Interviewer: The target is a nuclear transport factor 2 family protein from a candidate division KSB1 bacterium.

Target sequence: MRRIILFAIIAFMPPSAGPAQMRGQAPSESSPQEQEVHDAFSRFADAYVKADTAVLTSLLADDYVHTNADGGVLDKTRWLAFAQTRHEDLQSGKARIDTYRNDDLRIRVYGNTAVVTGRNTTIGVRDGKAWKMNLRFTNVWVKREGRWQRVAFHDSNAAPQ

Starting nanobody sequence: EVQLVESGGGLVQPGGSLTLSCAASGFTVSYFPMAWYRQAPGKKRELVAGILLNGNTNYMDSVKGRFTISRDNAKNSVYLQMNSLRAEDTAVYYCARFGGFFGLDELFVNSWGQGTLVTVSS

Co-folded model of the target and the binder:
């Protein structure tokens, strides 16, 4: 397996449990604002995997608050410092991400605010040793001046205890 | 340029004390989990003490109650106060910064210092 996987694939598919759950339109065409948030989320996920700090900087609000699963709380500057270490490790070949997949993705739009929830699976190799992480997350996006930016993120461990 | 510079090692008698310092440059220590590791001759490197972003600390069992890790954000430094030193504490001590992933697992260290030697000898 050598793919880095970005998305929960099934979340868009309405096979769905049979006919009663879906009404007419395909999920990918439901609302323009939902599609905009999905696109911003997808751009963020791709930039995260690639450690593209310029794109990450543009997608994070200046008032961003990030809460890690270990209870650490980071503002935008501190979070980007972590992203920079990831960039360095990928560039040097110390680390590689083999899978980055978001499952059970749910997007709810409330005017210019959106809440995105889901489950992330990340599989990688570091110094030749494989590792895996499973997290559930909630993140919040706000549209300002025609742009969606992430304002908050919170995750917790999703793995069985 | 990220650098971690350890100091404060030396020769000390059993029961004695030392303070190790790790001066950081090129990054802000309070932004990252930090730890001290040690490696005795012929042995694997092992976690001695760690400090997380929220300030919580972890210690290996054999040093608990004798060693204290602390962080001084104004000096951008991490310290290891070592009391009641024993012969088995003899090792090279390394400062470590964690970048990216959860925990104090050595696999996720992304910067090491050069080390400072502590010798406990009667």
């Amino acid at each position: 397996m050598r793919r880095i996987i970005l998305f929960a694939i099934i979340a868009f598919m309405p096979p769905s449990a049979g006919p009663a759950q879906m009404r007419g339109q395909a999920p990918s065409e439901s609302s323009p604002q939902e599609q905009e948030v999905h696109d911003a989320f997808s751009r963020f996920a791709d930039a995260y995997v690639k450690a593209d700090t310029a794109v990450l900087t543009s997608l994070l609000a200046d008032d961003y608050v990030h809460t890690n699963a270990d209870g650490g709380v980071l503002d935008k500057t501190r979070w980007l410092a972590f992203a920079q270490t990831r960039h360095e490790d990928l560039q040097s070949g110390k680390a590689r991400i083999d899978t980055y997949r978001n499952d059970d993705l749910r997007i709810r739009v409330y005017g210019n605010t959106a809440v995105v929830t889901g489950r992330n699976t990340t599989i990688g190799v570091r110094d030749g040793k494989a590792w895996k992480m499973n997290l559930r997350f909630t993140n919040v996006w706000v549209k300002r001046e025609g742009r969606w930016q992430r304002v908050a993120f919170h995750d917790s461990n999703a793995a069985p205890q | 340029e990220v650098q971690l510079v350890e100091s404060g090692g030396g020769l000390v008698q059993p029961g004695g004390s030392l303070t190790l310092s790790c001066a950081a440059s090129g990054f802000t220590v309070s932004y990252f989990p930090m730890a001290w590791y040690r490696q005795a001759p012929g042995k694997k490197r092992e976690l001695v003490a760690g400090i997380l972003l929220n300030g919580n600390t972890n210690y290996m069992d054999s040093v608990k109650g004798r060693f204290t890790i602390s962080r001084d954000n104004a000096k951008n430094s991490v310290y290891l106060q070592m009391n009641s030193l024993r012969a088995e504490d003899t090792a090279v001590y390394y400062c470590a910064r964690f970048g990216g992933f959860f925990g104090l697992d050595e696999l996720f260290v992304n910067s090491w210092g050069q080390g400072t030697l502590v010798t406990v000898s009667s």

Designer: All the structures and binding effects we discuss are computed predictions, not measurements.

Interviewer: Numbering each chain sequentially, the first mutant changes the binder's phenylalanine 108 to aspartate. That CDR3 ring lies against the target's Arg126 and Trp131. What happens?

Designer: Predicted affinity falls sharply, and the mutant has no reliable placement on the target. Aspartate could in principle pair with arginine, but that apparently cannot replace a broad ring resting against the flat faces of arginine and tryptophan.

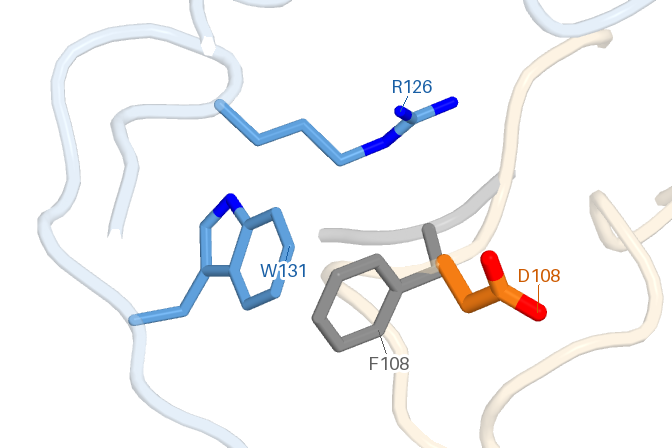
Phenylalanine 108 to aspartate, with the old side chain in gray, the new one in orange, and target residues Arg126 and Trp131 in blue. In every panel, a dashed line is a polar contact in that particular model; only those that persist from model to model count as bonds in the text.

Interviewer: In CDR1, Tyr31 touches the target's helical residues Thr77, Arg78 and Ala81. What about tyrosine 31 to serine?

Designer: It underperforms the baseline, still our starting design, in silico, and its position on the target becomes uncertain. Serine keeps a hydroxyl but is probably too small to cover that stretch of helix.

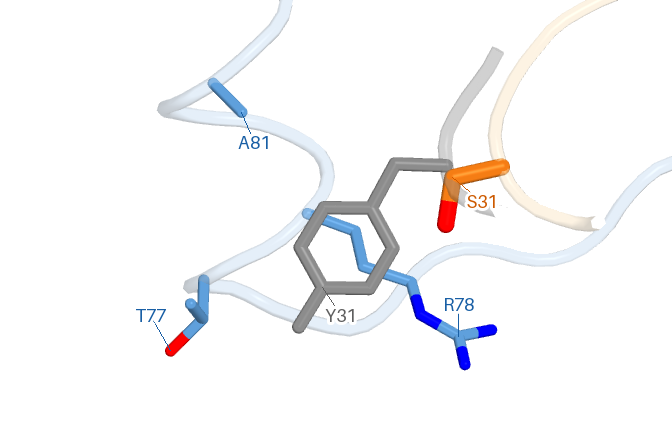
Tyrosine 31 to serine, with target residues Thr77, Arg78 and Ala81.

Interviewer: Next is arginine 97 to histidine, in CDR3. The arginine only grazes the target's Thr85.

Designer: That is predicted to diminish binding. His97 makes no consistent contact. The binder's Asn110 gains a backbone hydrogen bond to target Lys94, while its Phe32 loses contact with target Thr85. Arg97 may matter more than its light contact suggests.

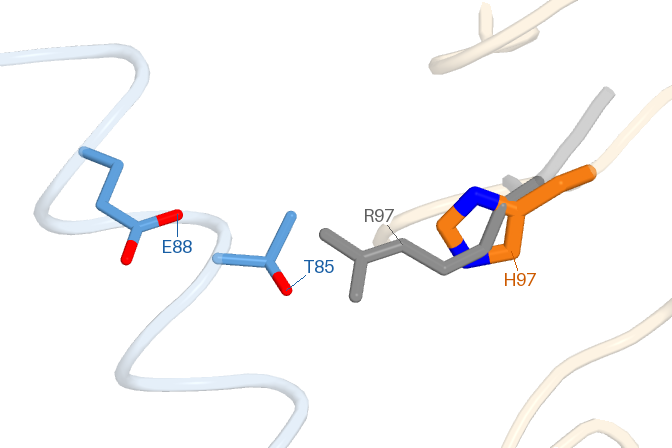
Arginine 97 to histidine, with target residues Thr85 and Glu88.

Interviewer: Back at the ring covering the target's Thr77, Arg78 and Ala81, how does tyrosine 31 to glutamine fare?

Designer: It underperforms by a wide margin in silico, with no dependable binding arrangement. Glutamine is longer than serine, yet neither substitutes for tyrosine, which suggests the helix favors an aromatic surface over a simple polar group.

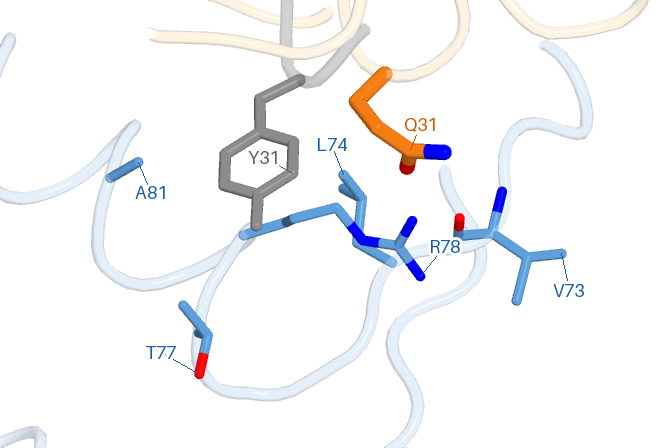
Tyrosine 31 to glutamine, with target residues Val73, Leu74, Thr77, Arg78 and Ala81.

Interviewer: And arginine 97 to lysine, at the position that brushes the target's Thr85?

Designer: Predicted affinity is essentially unchanged, so the baseline keeps arginine. Lys97 hydrogen-bonds to Thr85, and the binder's Asn110 comes against that threonine as Phe32 leaves it. Since lysine is tolerated and histidine is not, length or positive charge may be what counts.

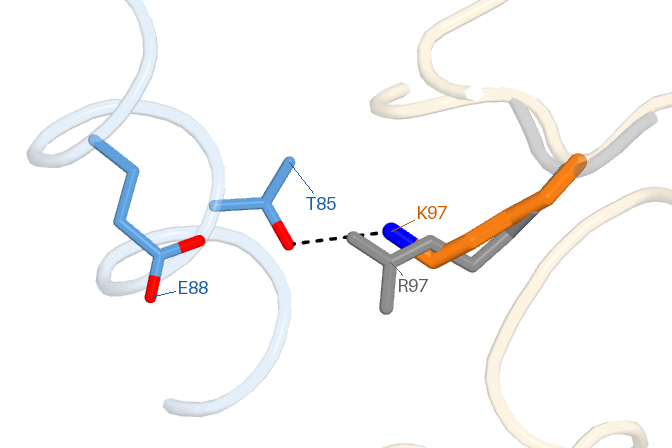
Arginine 97 to lysine, with target residues Thr85 and Glu88.

Interviewer: What does phenylalanine 108 to histidine do, where the ring meets the target's Arg126 and Trp131?

Designer: It is predicted to diminish binding greatly, and no trustworthy complex emerges. Histidine is aromatic but smaller and more polar, so a ring alone seems insufficient here.

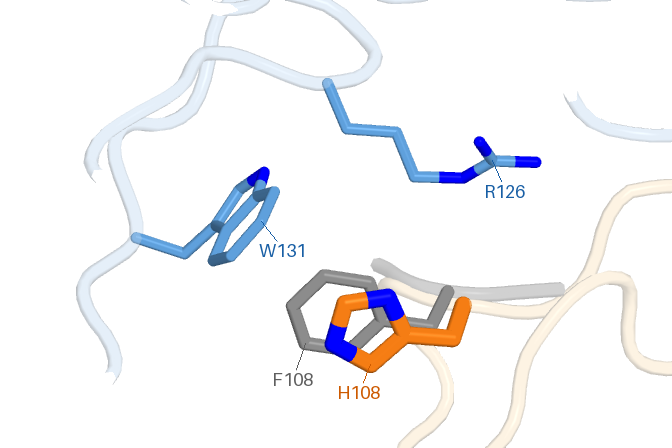
Phenylalanine 108 to histidine, with target residues Arg126 and Trp131.

Interviewer: In CDR2, Leu53 rests on the target's Leu74 and Phe82. The change is leucine 53 to threonine.

Designer: Predicted affinity falls, and the nanobody cannot be placed with confidence. Both target residues are hydrophobic, and a shorter, partly polar side chain probably covers them less well.

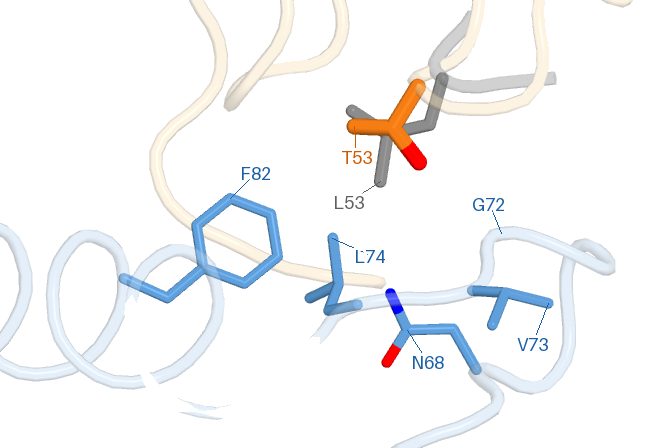
Leucine 53 to threonine, with target residues including Leu74 and Phe82.

Interviewer: How about phenylalanine 108 to tryptophan, again facing the target's Arg126 and Trp131?

Designer: This mutant outperforms in silico and becomes the baseline. Trp108 keeps both partners, although the binder's Leu107 loses contact with Trp131. The larger ring system plausibly offers more surface for stacking and for interaction with arginine's positive charge. That fits the losses with the smaller, more polar aspartate and histidine.

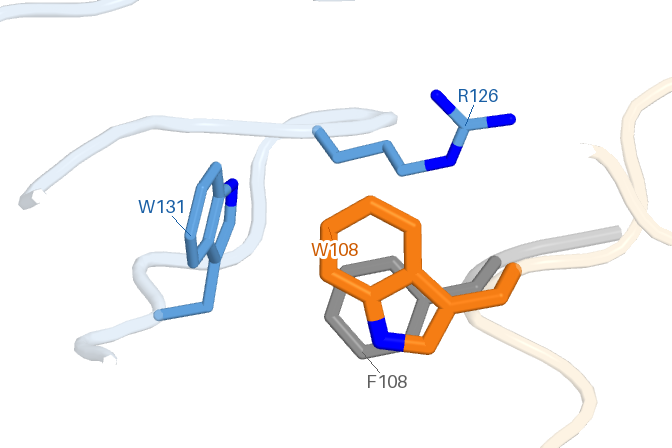
Phenylalanine 108 to tryptophan, with target residues Arg126 and Trp131.

Interviewer: With Trp108 in place, Phe101 in CDR3 touches the target's Asn68, Leu74 and Phe82. What comes of phenylalanine 101 to proline?

Designer: Predicted binding holds about level, and the change is not carried forward. Pro101 touches the same residues plus the target's Phe7. A compact nonpolar ring seems able to serve this patch too.

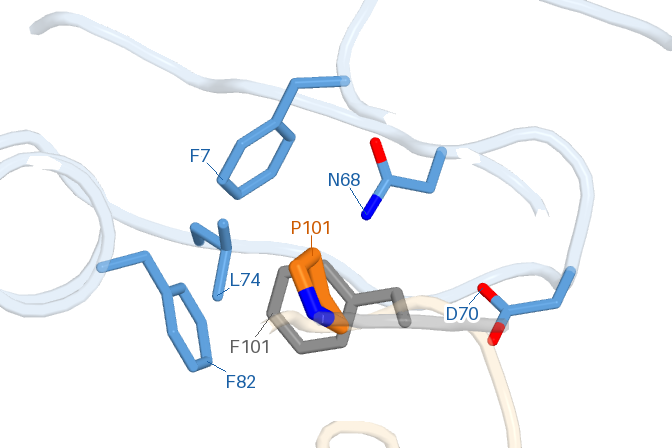
Phenylalanine 101 to proline, with target residues Phe7, Asn68, Asp70, Leu74 and Phe82.

Interviewer: Val109 in CDR3 makes a backbone hydrogen bond to the target's Arg126. What about valine 109 to aspartate?

Designer: Predicted affinity falls steeply, leaving no reliable structure of the complex. Aspartate has the same backbone groups, so that bond alone doesn't explain the result. Perhaps valine's branched, nonpolar side chain helps hold the loop in shape.

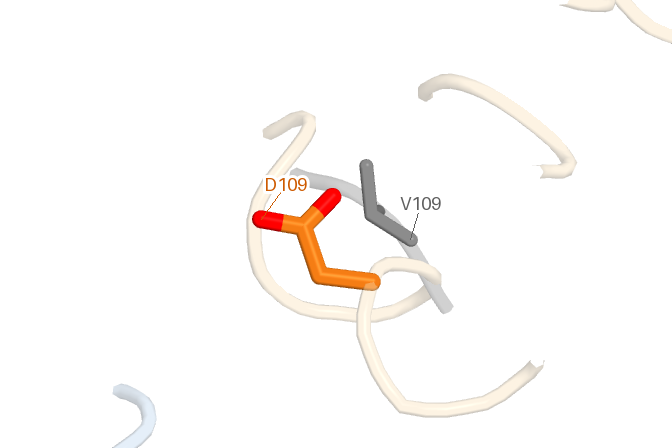
Valine 109 to aspartate, laid onto the earlier design's pose, with no target residue close enough to be drawn.

Interviewer: In this baseline, the binder's Arg97 forms a salt bridge with the target's Glu88. How does arginine 97 to histidine fare here?

Designer: It underperforms heavily in silico. His97 finds no stable partner and the nanobody shifts. The target's Thr85 loses both its contact with binder Phe32 and its backbone hydrogen bond with binder Gly99. Histidine is shorter and mostly neutral, so it probably cannot sustain a bridge that helps position the nanobody.

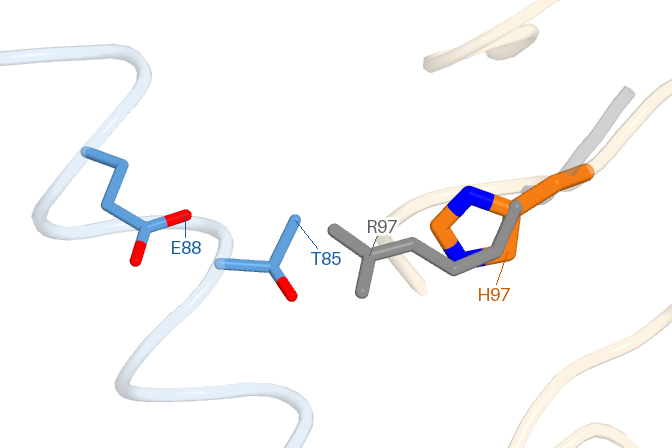
Arginine 97 to histidine in the Trp108 background, with target residues Thr85 and Glu88.

Interviewer: Next is glycine 100 to glutamine, in CDR3. The glycine only skims the target's Phe82.

Designer: That is predicted to boost binding, so Gln100 joins Trp108 in the baseline. The glutamine itself still hardly meets Phe82. However, the binder's Phe102 gains contacts with target Asn68 and Asp70, and its Leu107 regains target Trp131. The benefit may be indirect, with the loss of a flexible glycine settling the loop.

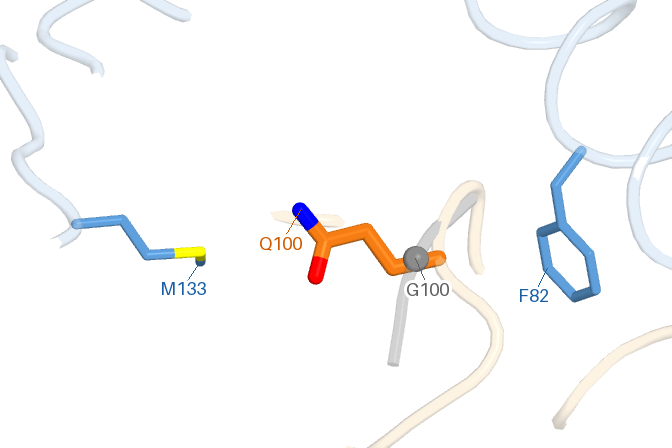
Glycine 100 to glutamine, with target residues Phe82 and Met133.

Interviewer: Leu107 in CDR3 lies against the target's Arg126, Lys129 and Trp131, with a backbone hydrogen bond to Arg126. What does leucine 107 to valine do?

Designer: Predicted affinity falls. Val107 keeps the bond and the contact with Arg126 but loses Lys129 and Trp131. The binder's Phe101 gains a backbone hydrogen bond to target Asn68, while its Phe102 comes away from Asn68 and Asp70. Leucine's extra reach probably matters for spanning these target strand residues.

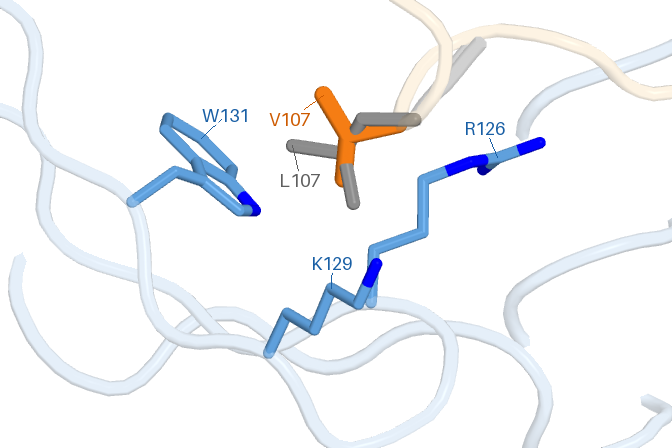
Leucine 107 to valine, with target residues Arg126, Lys129 and Trp131.

Interviewer: Phenylalanine 101 to proline comes up again, with the phenylalanine now touching the target's His66, Asn68, Leu74 and Phe82.

Designer: This time it outperforms in silico, and Pro101 enters the baseline. It touches just Leu74 and Phe82, so added contact isn't the explanation. The only sequence difference from the earlier proline mutant is Gln100, suggesting that proline's backbone restraint helps once its neighbor is no longer glycine.

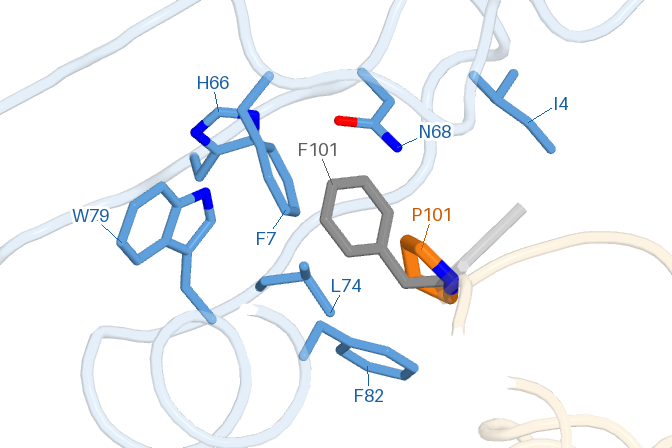
Phenylalanine 101 to proline in the Gln100 background, with target residues including His66, Asn68, Leu74 and Phe82.

Interviewer: What follows from proline 101 to threonine, at that contact with the target's Leu74 and Phe82?

Designer: A large fall in predicted affinity. Thr101 hydrogen-bonds to target Asn68 and still touches Phe82, but loses Leu74. The new bond apparently cannot make up for proline's rigidity and nonpolar contact.

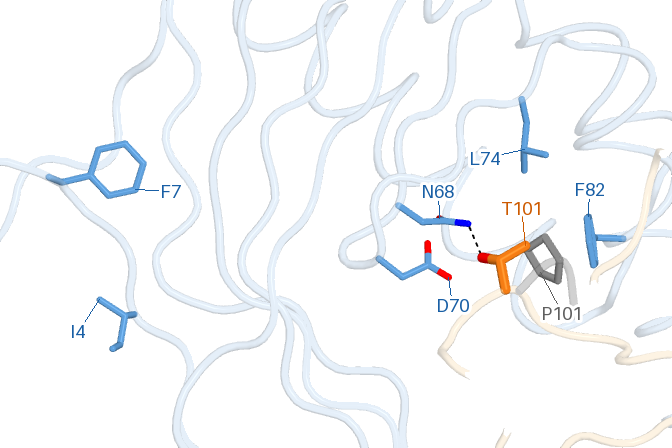
Proline 101 to threonine, with target residues including Asn68, Leu74 and Phe82.

Interviewer: Phe102 in CDR3 sits against the target's Asn68, Asp70, Gly72 and Leu74. What about phenylalanine 102 to aspartate?

Designer: Predicted affinity rises, and the change is kept. Asp102 touches only Asn68 and Asp70, placing its negative charge near that of Asp70, which would normally be unfavorable. A small polar residue might suit this polar patch, but the contacts don't explain the gain.

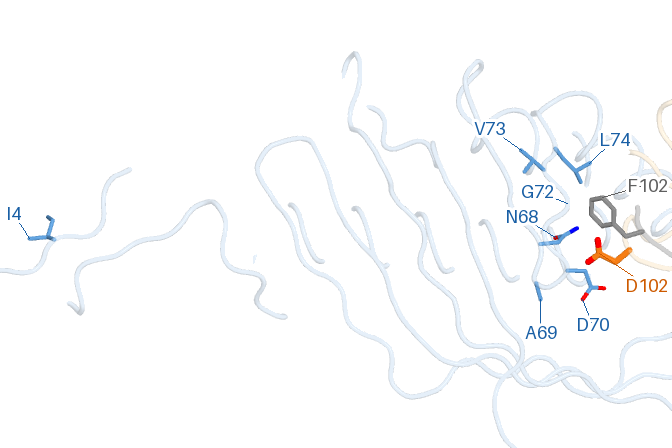
Phenylalanine 102 to aspartate, with target residues including Asn68, Asp70, Gly72 and Leu74.

Interviewer: Which design comes out best overall?

Designer: The one combining glycine 100 to glutamine, phenylalanine 101 to proline, phenylalanine 102 to aspartate and phenylalanine 108 to tryptophan. It far outperforms the starting nanobody in silico, and its interface is predicted with confidence.

Final sequence: EVQLVESGGGLVQPGGSLTLSCAASGFTVSYFPMAWYRQAPGKKRELVAGILLNGNTNYMDSVKGRFTISRDNAKNSVYLQMNSLRAEDTAVYYCARFGQPDGLDELWVNSWGQGTLVTVSS

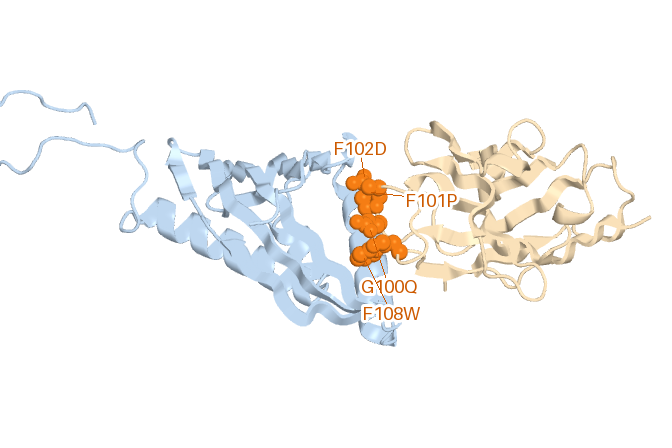
The final complex, with the target in pale blue, the binder in pale orange, and side chains that differ from the start as orange spheres.

Interviewer: So what does this target want from a binder?

Designer: The predictions favor aromatic and nonpolar cover for the target's helical face and nearby Leu74. The binder's Tyr31 meets Thr77 and Arg78, while its Phe32, Pro33, Leu53 and Pro101 gather around target Phe82. Alongside, they favor a long, positive side chain at binder position 97, where arginine pairs with target Glu88. The binder's Gly99 and Asn110 add hydrogen bonds to target Thr85 and Asp89, respectively.

Around the target's Arg126, Lys129 and Trp131, they favor a large aromatic at binder position 108, leucine's reach at 107 and valine at 109, with the latter two making backbone hydrogen bonds to Arg126. Earlier in CDR3, they favor Gln100, Pro101 and Asp102, possibly for the loop shape these produce.

They disfavor trading the rings at binder positions 31 and 108 for smaller polar groups, shortening Leu107, or placing threonine at 53 or 101, histidine at 97 or aspartate at 109. Charge alone is a poor guide here: aspartate is predicted to diminish binding at positions that contact the target's Arg126, yet to boost it beside the target's Asp70.